Client: How does a binder grip a small, nonpolar patch bordered by hydroxyl groups and arginines? That is the problem posed by this helix-turn-helix domain protein from Microbacterium.

The target sequence is: MDVKQVALPRATIQALIDGYHAGESTYRLAERFGILRNTVRDALRRHGVAVSGAKVQLLSEDDKAEIRERRQLGETIAALAYDFAVSPITIRRALR

The starting minibinder is: SIKEFIKLIKMIIKIFEMIAEAFELLAEGKRKEAKELYNEIDKRIKNLLKAVDKFLDENEPNDEAIDILDININILHQLKQELYDALSQ

The predicted pose of the binder on its target:
Amino acid sequence: MDVKQVALPRATIQALIDGYHAGESTYRLAERFGILRNTVRDALRRHGVAVSGAKVQLLSEDDKAEIRERRQLGETIAALAYDFAVSPITIRRALR
Amino acid sequence: SIKEFIKLIKMIIKIFEMIAEAFELLAEGKRKEAKELYNEIDKRIKNLLKAVDKFLDENEPNDEAIDILDININILHQLKQELYDALSQ
């Protein structure tokens, strides 16, 4: 019986961890092992490795709604920028 | 003013240098020192955010200056998170 979509072999998981800690990007790891980037990221995260996203942190629509509410309650742009881990410019754009 | 913008750029560059140093300390197994430097990095980012917000209030920077600040500060936040995650392992 062929089982598709099985979990990655332990040796592969260890190689992903070692490569990532050695500085390989998840994109390069995915290419090298012939698997999806999301599969690489999921495997790393399951084993406690902190993996950043593929793009600069962008605010979700839920984030923008919370930012607008907290701004109306008097929070500063600098405090919102710190809490949401974005620039003050990104916060100001969300408030428009 | 250009002088105020240059000051912000210098603050950003200093924080990038401190983040690189913190990762080097981690690679050397000096986890305590890297954690202490993380706390200083965090404080400097808080101060940078206040300084940038003040700069935007007091100046009318062109789109290029705004984009330079926006892009680099978002990268600093990303790198700080990566450092935090590495320190949490």

Consultant: It needs to cover the nonpolar surface while offering partners to the polar rim. The structures here are computed, and every binding change reflects a model's assessment of the interface rather than a measurement.

The binder starts with its second and third helices against the target. Its Leu49, Val52, Leu56 and Ile73 cover the area around target Pro88 and Ile89, while aspartates meet target Tyr82, Arg92 and Arg93.

Client: What does Asp53→Ala do to the binder?

Consultant: The modelled interface deteriorates sharply. On the second helix, Asp53 forms a salt bridge and a backbone hydrogen bond with target Arg92. Alanine keeps only nonpolar contacts, the binder shifts, and its Asp70 and Asn74 each lose a hydrogen bond. The charge pair seems to help position this design.

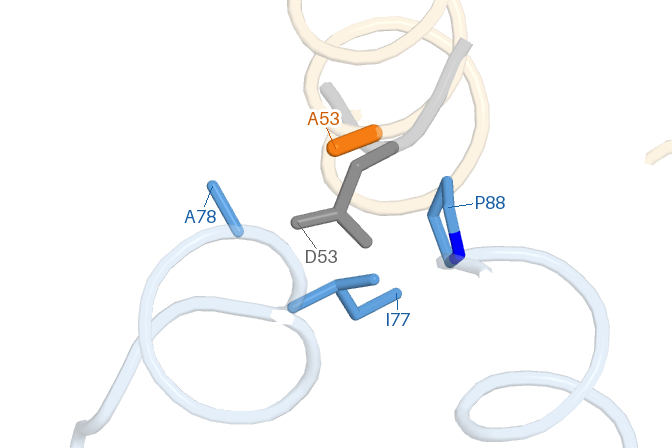
Asp53→Ala near target Ile77, Ala78 and Pro88, with the old side chain gray, the new one orange and target residues blue. Dashes in these pictures mark polar contacts in a single prediction; the text goes by what most predictions agree on, which may be fewer bonds.

Client: And Asp70→Trp/His77→Trp, on the third helix?

Consultant: That candidate falls far behind in the prediction, with no reliable placement. Asp70 normally bonds to target Ser87, Thr90 and Arg93, and His77 to the Val86 backbone. Lost polar bonds or added bulk could be responsible, and the two mutations cannot be separated.

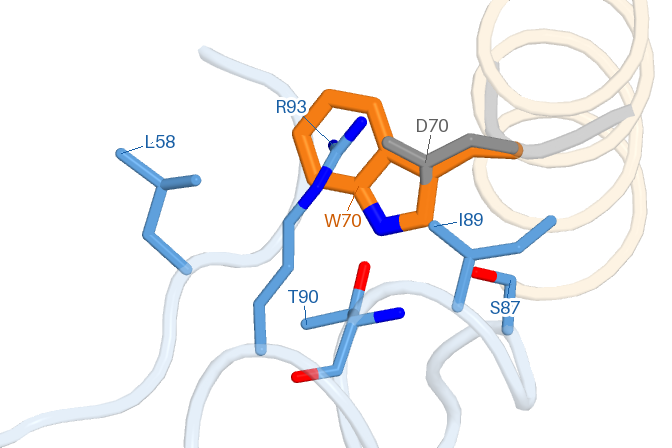
Asp70→Trp overlaid on the earlier pose, near target Ser87, Thr90 and Arg93.

Client: What about Gln78→Leu?

Consultant: The prediction is essentially unchanged. This third-helix glutamine only grazes target Gly53 and Lys55, and leucine finds no lasting contact to reward its hydrophobicity.

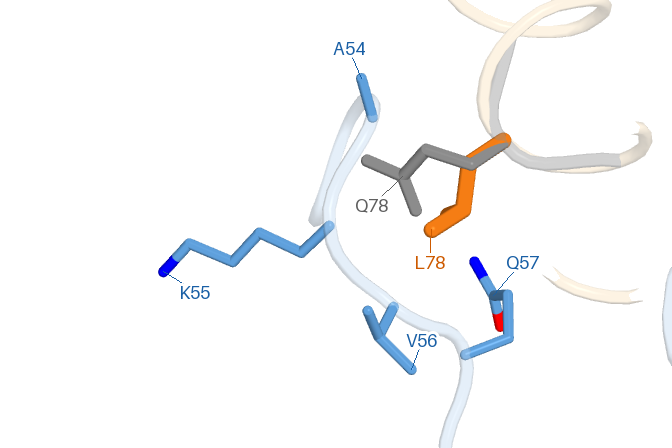
Gln78→Leu beside target Ala54, Lys55 and Val56.

Client: Does Gln78→Arg behave differently?

Consultant: It comes out level too. The longer side chain reaches target Ala54, but that peripheral contact apparently adds little.

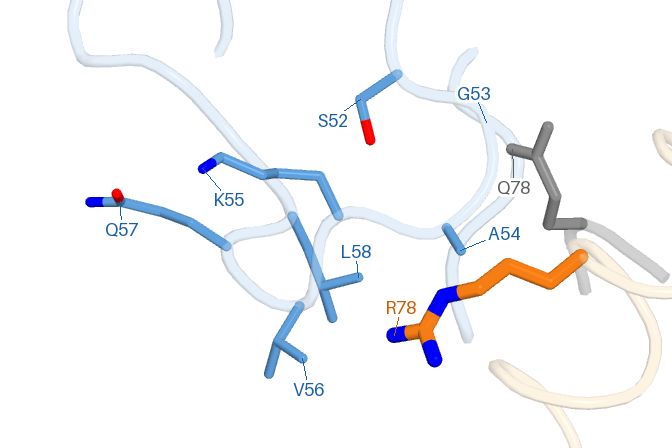
Gln78→Arg near target Gly53, Ala54 and Lys55.

Client: How does Leu69→Ala fare?

Consultant: Expected affinity stays about the same. Both side chains merely brush target Ile89 from the third helix, so shortening this one sacrifices little packing.

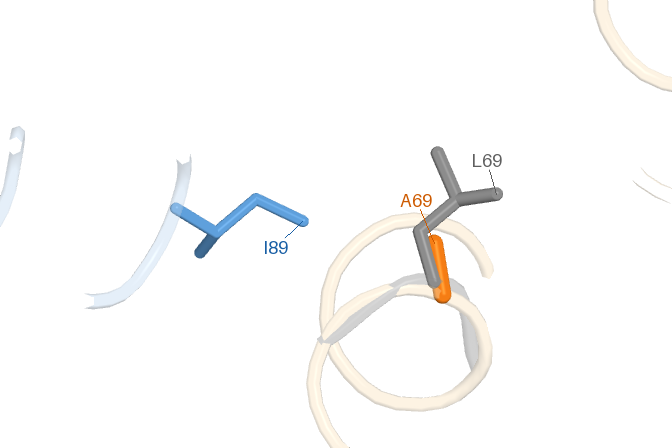
Leu69→Ala next to target Ile89.

Client: And Gln81→Asn?

Consultant: The change is computed to be neutral. Gln81, further along that helix, has no persistent partner, and asparagine just skims target Ala85. A shift brings binder Asn74 against target Leu58, without evident benefit.

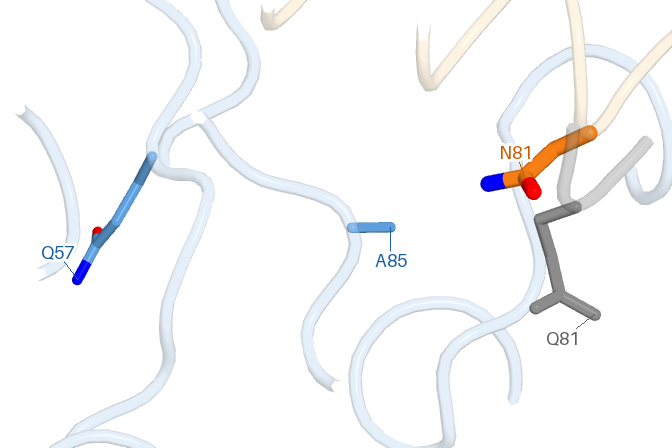
Gln81→Asn near target Gln57 and Ala85.

Client: What happens with Leu56→Asn/Leu69→Ile?

Consultant: The pair is expected to reduce affinity. Leu56, on the second helix, lies against target Ile89 and Arg92; asparagine retains only Ile89, and Ile69 has no stable contact. The binder moves, losing the salt bridges from Asp57 to target Arg92 and Asp67 to target Arg93, plus Asp53's backbone hydrogen bond. Since position 69 tolerates alanine, I suspect the smaller, polar residue at 56, though it is not tested alone.

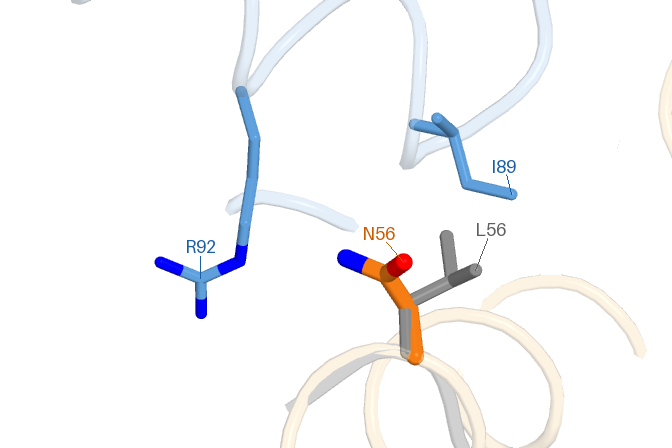
Leu56→Asn beside target Ile89 and Arg92.

Client: What does reversing a charge with Lys50→Glu do?

Consultant: The modelled interface holds steady. Either residue rests on target Ala78 from the second helix, a contact that probably uses the side chain's carbons rather than its charge.

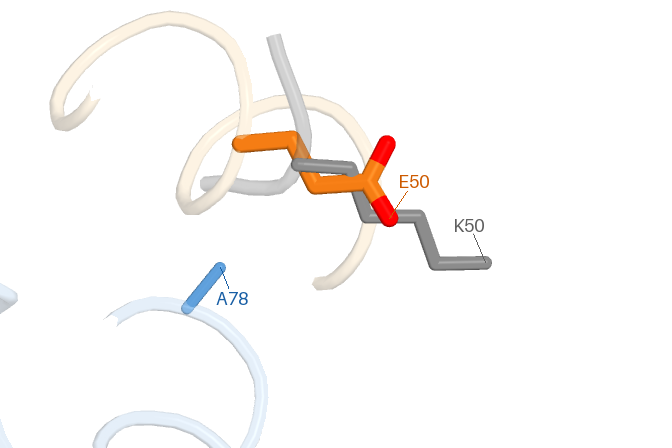
Lys50→Glu next to target Ala78.

Client: How about Leu56→Trp?

Consultant: It is computed to be unfavorable. Tryptophan still touches target Ile89 and Arg92, but the pose moves and binder Asp53 loses its backbone hydrogen bond to Arg92. That bond also disappears in the asparagine candidate, suggesting that leucine's size and shape suit this spot.

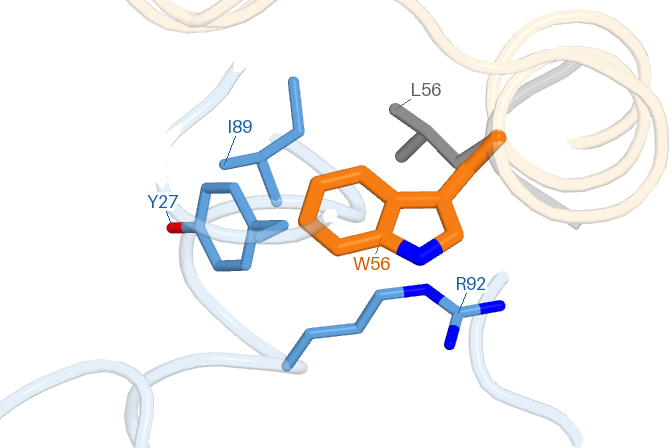
Leu56→Trp near target Tyr27, Ile89 and Arg92.

Client: And Leu49→Ile?

Consultant: It ties in the prediction. Isoleucine preserves this second-helix position's packing with target Ala81, Tyr82 and Pro88, and picks up Ala78 as binder Lys50 lets go of it. The nonpolar patch appears to accept either isomer.

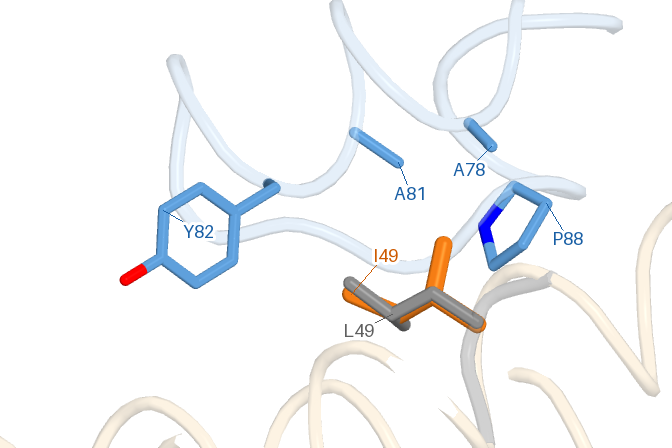
Leu49→Ile among target Ala78, Ala81, Tyr82 and Pro88.

Client: What comes of Lys46→Leu/Asp53→Tyr?

Consultant: Predicted affinity drops steeply, and no dependable pose emerges. Lys46 normally leans on target Tyr82 from the second helix, and tyrosine at 53 cannot supply a salt bridge to target Arg92. The latter fits the alanine result, but either mutation may contribute.

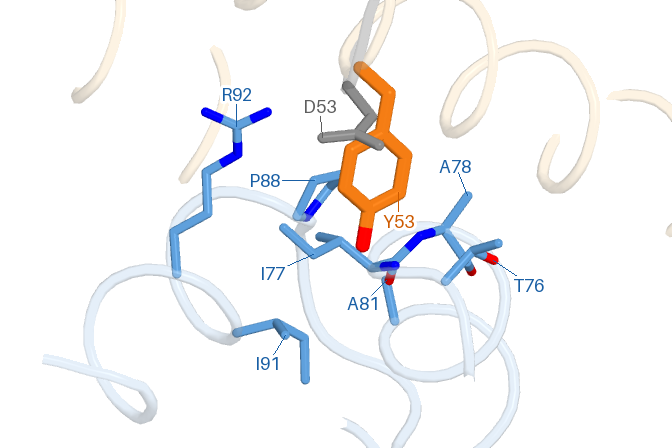
Asp53→Tyr overlaid on the earlier pose, near target Ile77, Pro88 and Arg92.

Client: And Asp53→Arg alone?

Consultant: This is computed to be strongly unfavorable. Arginine still touches target Ile77, but gives up the bonds to Arg92 and sits near target Arg71 in a shifted pose. Repulsion plausibly compounds the loss of the salt bridge.

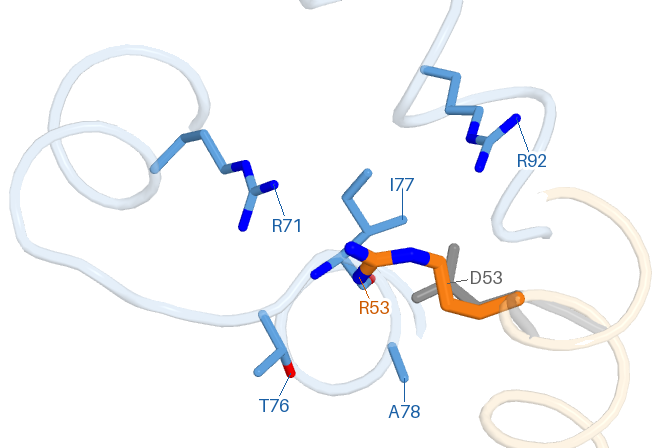
Asp53→Arg near target Arg71, Ile77 and Arg92.

Client: What about Lys50→Ile?

Consultant: The prediction hardly moves. Isoleucine keeps the contact with target Ala78. As the binder shifts, its Asp63 gains hydrogen bonds to target Thr26 while its Ile73 leaves target Pro88, changes that may offset each other.

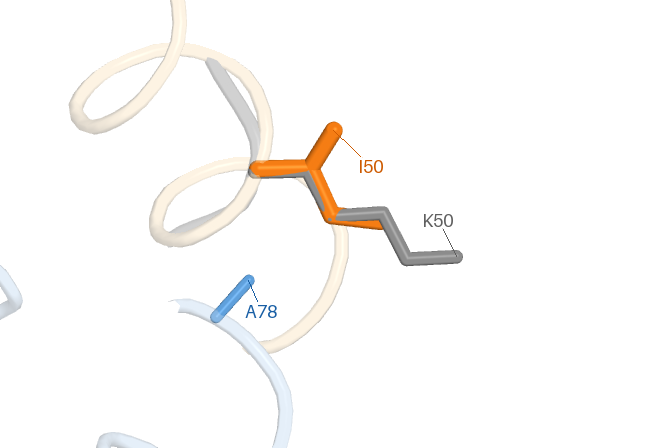
Lys50→Ile beside target Ala78.

Client: Does Glu82→Gln matter?

Consultant: It makes no appreciable difference to the modelled interface. Neither residue at this third-helix position engages the target consistently, so removing the charge breaks no pairing with it.

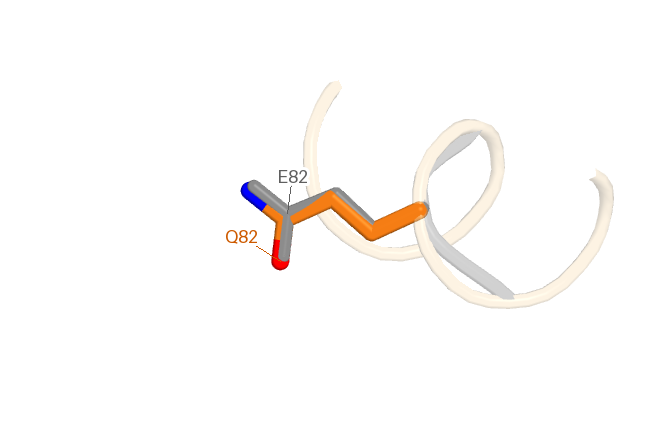
Glu82→Gln, with no target residue close enough to be drawn.

Client: And Leu49→Glu/Asp85→Ser?

Consultant: The modelled interface deteriorates badly, leaving the binder's placement uncertain. Asp85, late in the third helix, has no regular partner, whereas Leu49 covers target Ala81, Tyr82 and Pro88. Burying a carboxylate there is the likelier problem, although the pair cannot prove it.

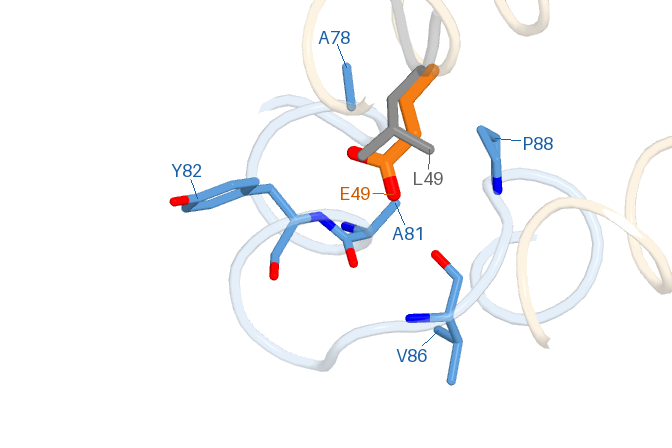
Leu49→Glu overlaid on the earlier pose, among target Ala81, Tyr82 and Pro88.

Client: What does His77→Phe do?

Consultant: It is expected to enhance affinity, and replaces the starting sequence as the best design so far. Phenylalanine gives up histidine's hydrogen bond to the target Val86 backbone, but keeps the packing on Ala85 and Val86 and adds Tyr82. A nonpolar ring seems worth more here than that bond. It also shows that losing the bond need not explain the earlier double-tryptophan result.

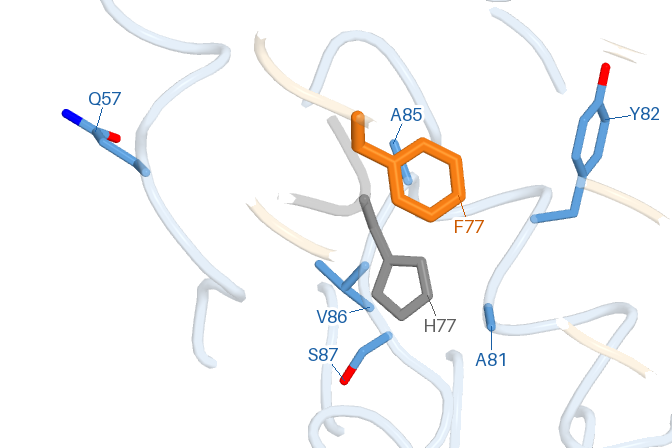
His77→Phe near target Tyr82, Ala85 and Val86.

Client: With Phe77 in place, what about Glu36→Lys/Ile66→Leu?

Consultant: The pair comes out ahead in the prediction, so both mutations join the best design so far. Position 36, on the second helix, has no sustained target contact before or after. On the third, Ile66 rests against target Ile89, while leucine only lightly touches Ile89 and Arg93. These contacts do not explain the gain, and neither mutation can take the credit alone.

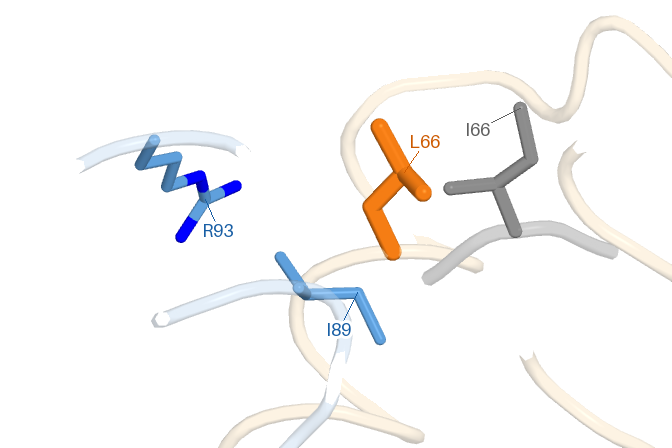
Ile66→Leu beside target Ile89 and Arg93.

Client: On that design, how does Asp53→Ala/Asp63→Lys fare?

Consultant: It is computed to be about even, so it is not kept. Ala53 again loses the bonds to target Arg92, and position 63 on the third helix has no firm contact either way. The binder shifts, adding contact between its Leu56 and target Pro88. The retained mutations may cushion the loss, or Lys63 may compensate; either way, the cost of removing Asp53 appears to depend on context.

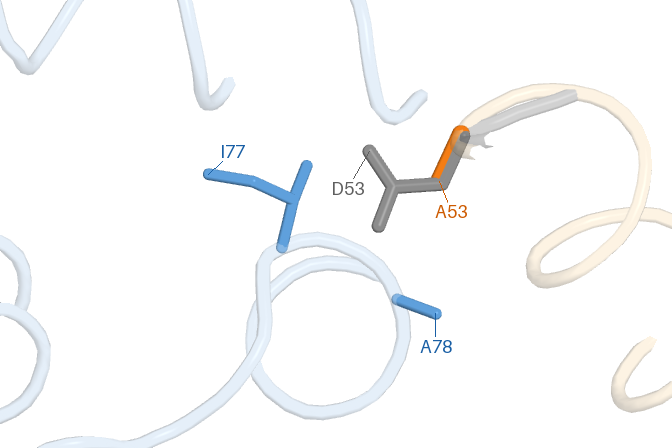
Asp53→Ala near target Ile77 and Ala78.

Client: And Lys32→Asp/Lys80→Arg?

Consultant: Expected affinity is little changed, and neither is carried forward. Position 32, on the second helix, remains without a regular partner. On the third, Lys80 grazes target Tyr82 and arginine also brushes Ala85, while a shift takes binder Phe77 off Tyr82. That ring contact may therefore be only part of phenylalanine's advantage.

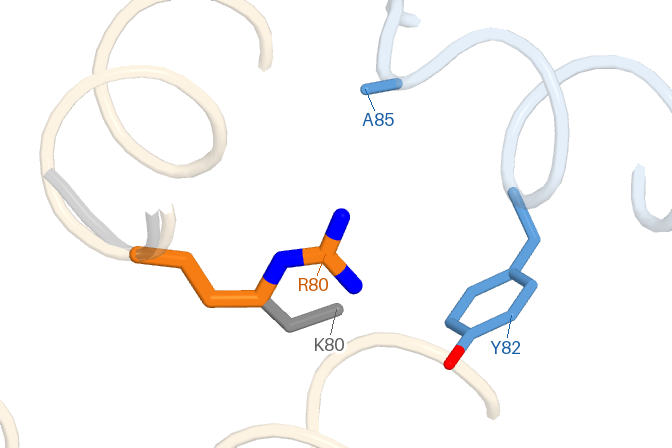
Lys80→Arg near target Tyr82 and Ala85.

Client: Which design is best overall?

Consultant: The one carrying Glu36→Lys/Ile66→Leu/His77→Phe. It comes out far ahead of the start in the prediction, with a confidently modelled interface.

Its sequence is: SIKEFIKLIKMIIKIFEMIAEAFELLAEGKRKEAKKLYNEIDKRIKNLLKAVDKFLDENEPNDEALDILDININILFQLKQELYDALSQ

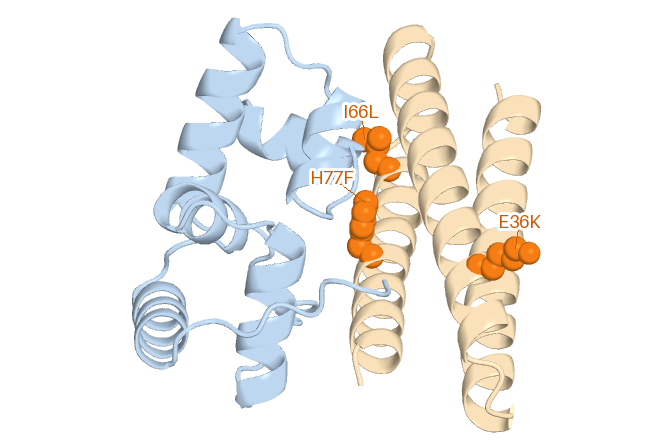
The final complex, with the target pale blue, the binder pale orange and side chains that differ from the start as orange spheres.

Client: So what does this target want from a binder?

Consultant: The predictions favor a nonpolar center with an acidic rim. In the center, that means leucine or isoleucine at binder position 49, leucine at 56, and phenylalanine at 77 against target Ala85 and Val86. Binder Val52 and Ile73 also cover target Pro88, though neither is varied.

Around the rim, the favored design pairs Asp53 and Asp57 with target Arg92, Asp67 and Asp70 with target Arg93, and Asp42 with target Tyr82. Its Asp70 and Asn74 also hydrogen-bond to target Ser87 and Thr90. Of these binder residues, only Asp53 is tested alone, and it is dispensable in one later combination. Lys36 and Leu66 are favored as a pair, while positions 50, 69, 78, 81 and 82 tolerate the individual changes tried.

The predictions argue against arginine at 53 and tryptophan at 56. Less certainly, because the evidence comes from paired mutations, they discourage charge at 49, a small polar residue at 56, tyrosine at 53 and tryptophans at both 70 and 77.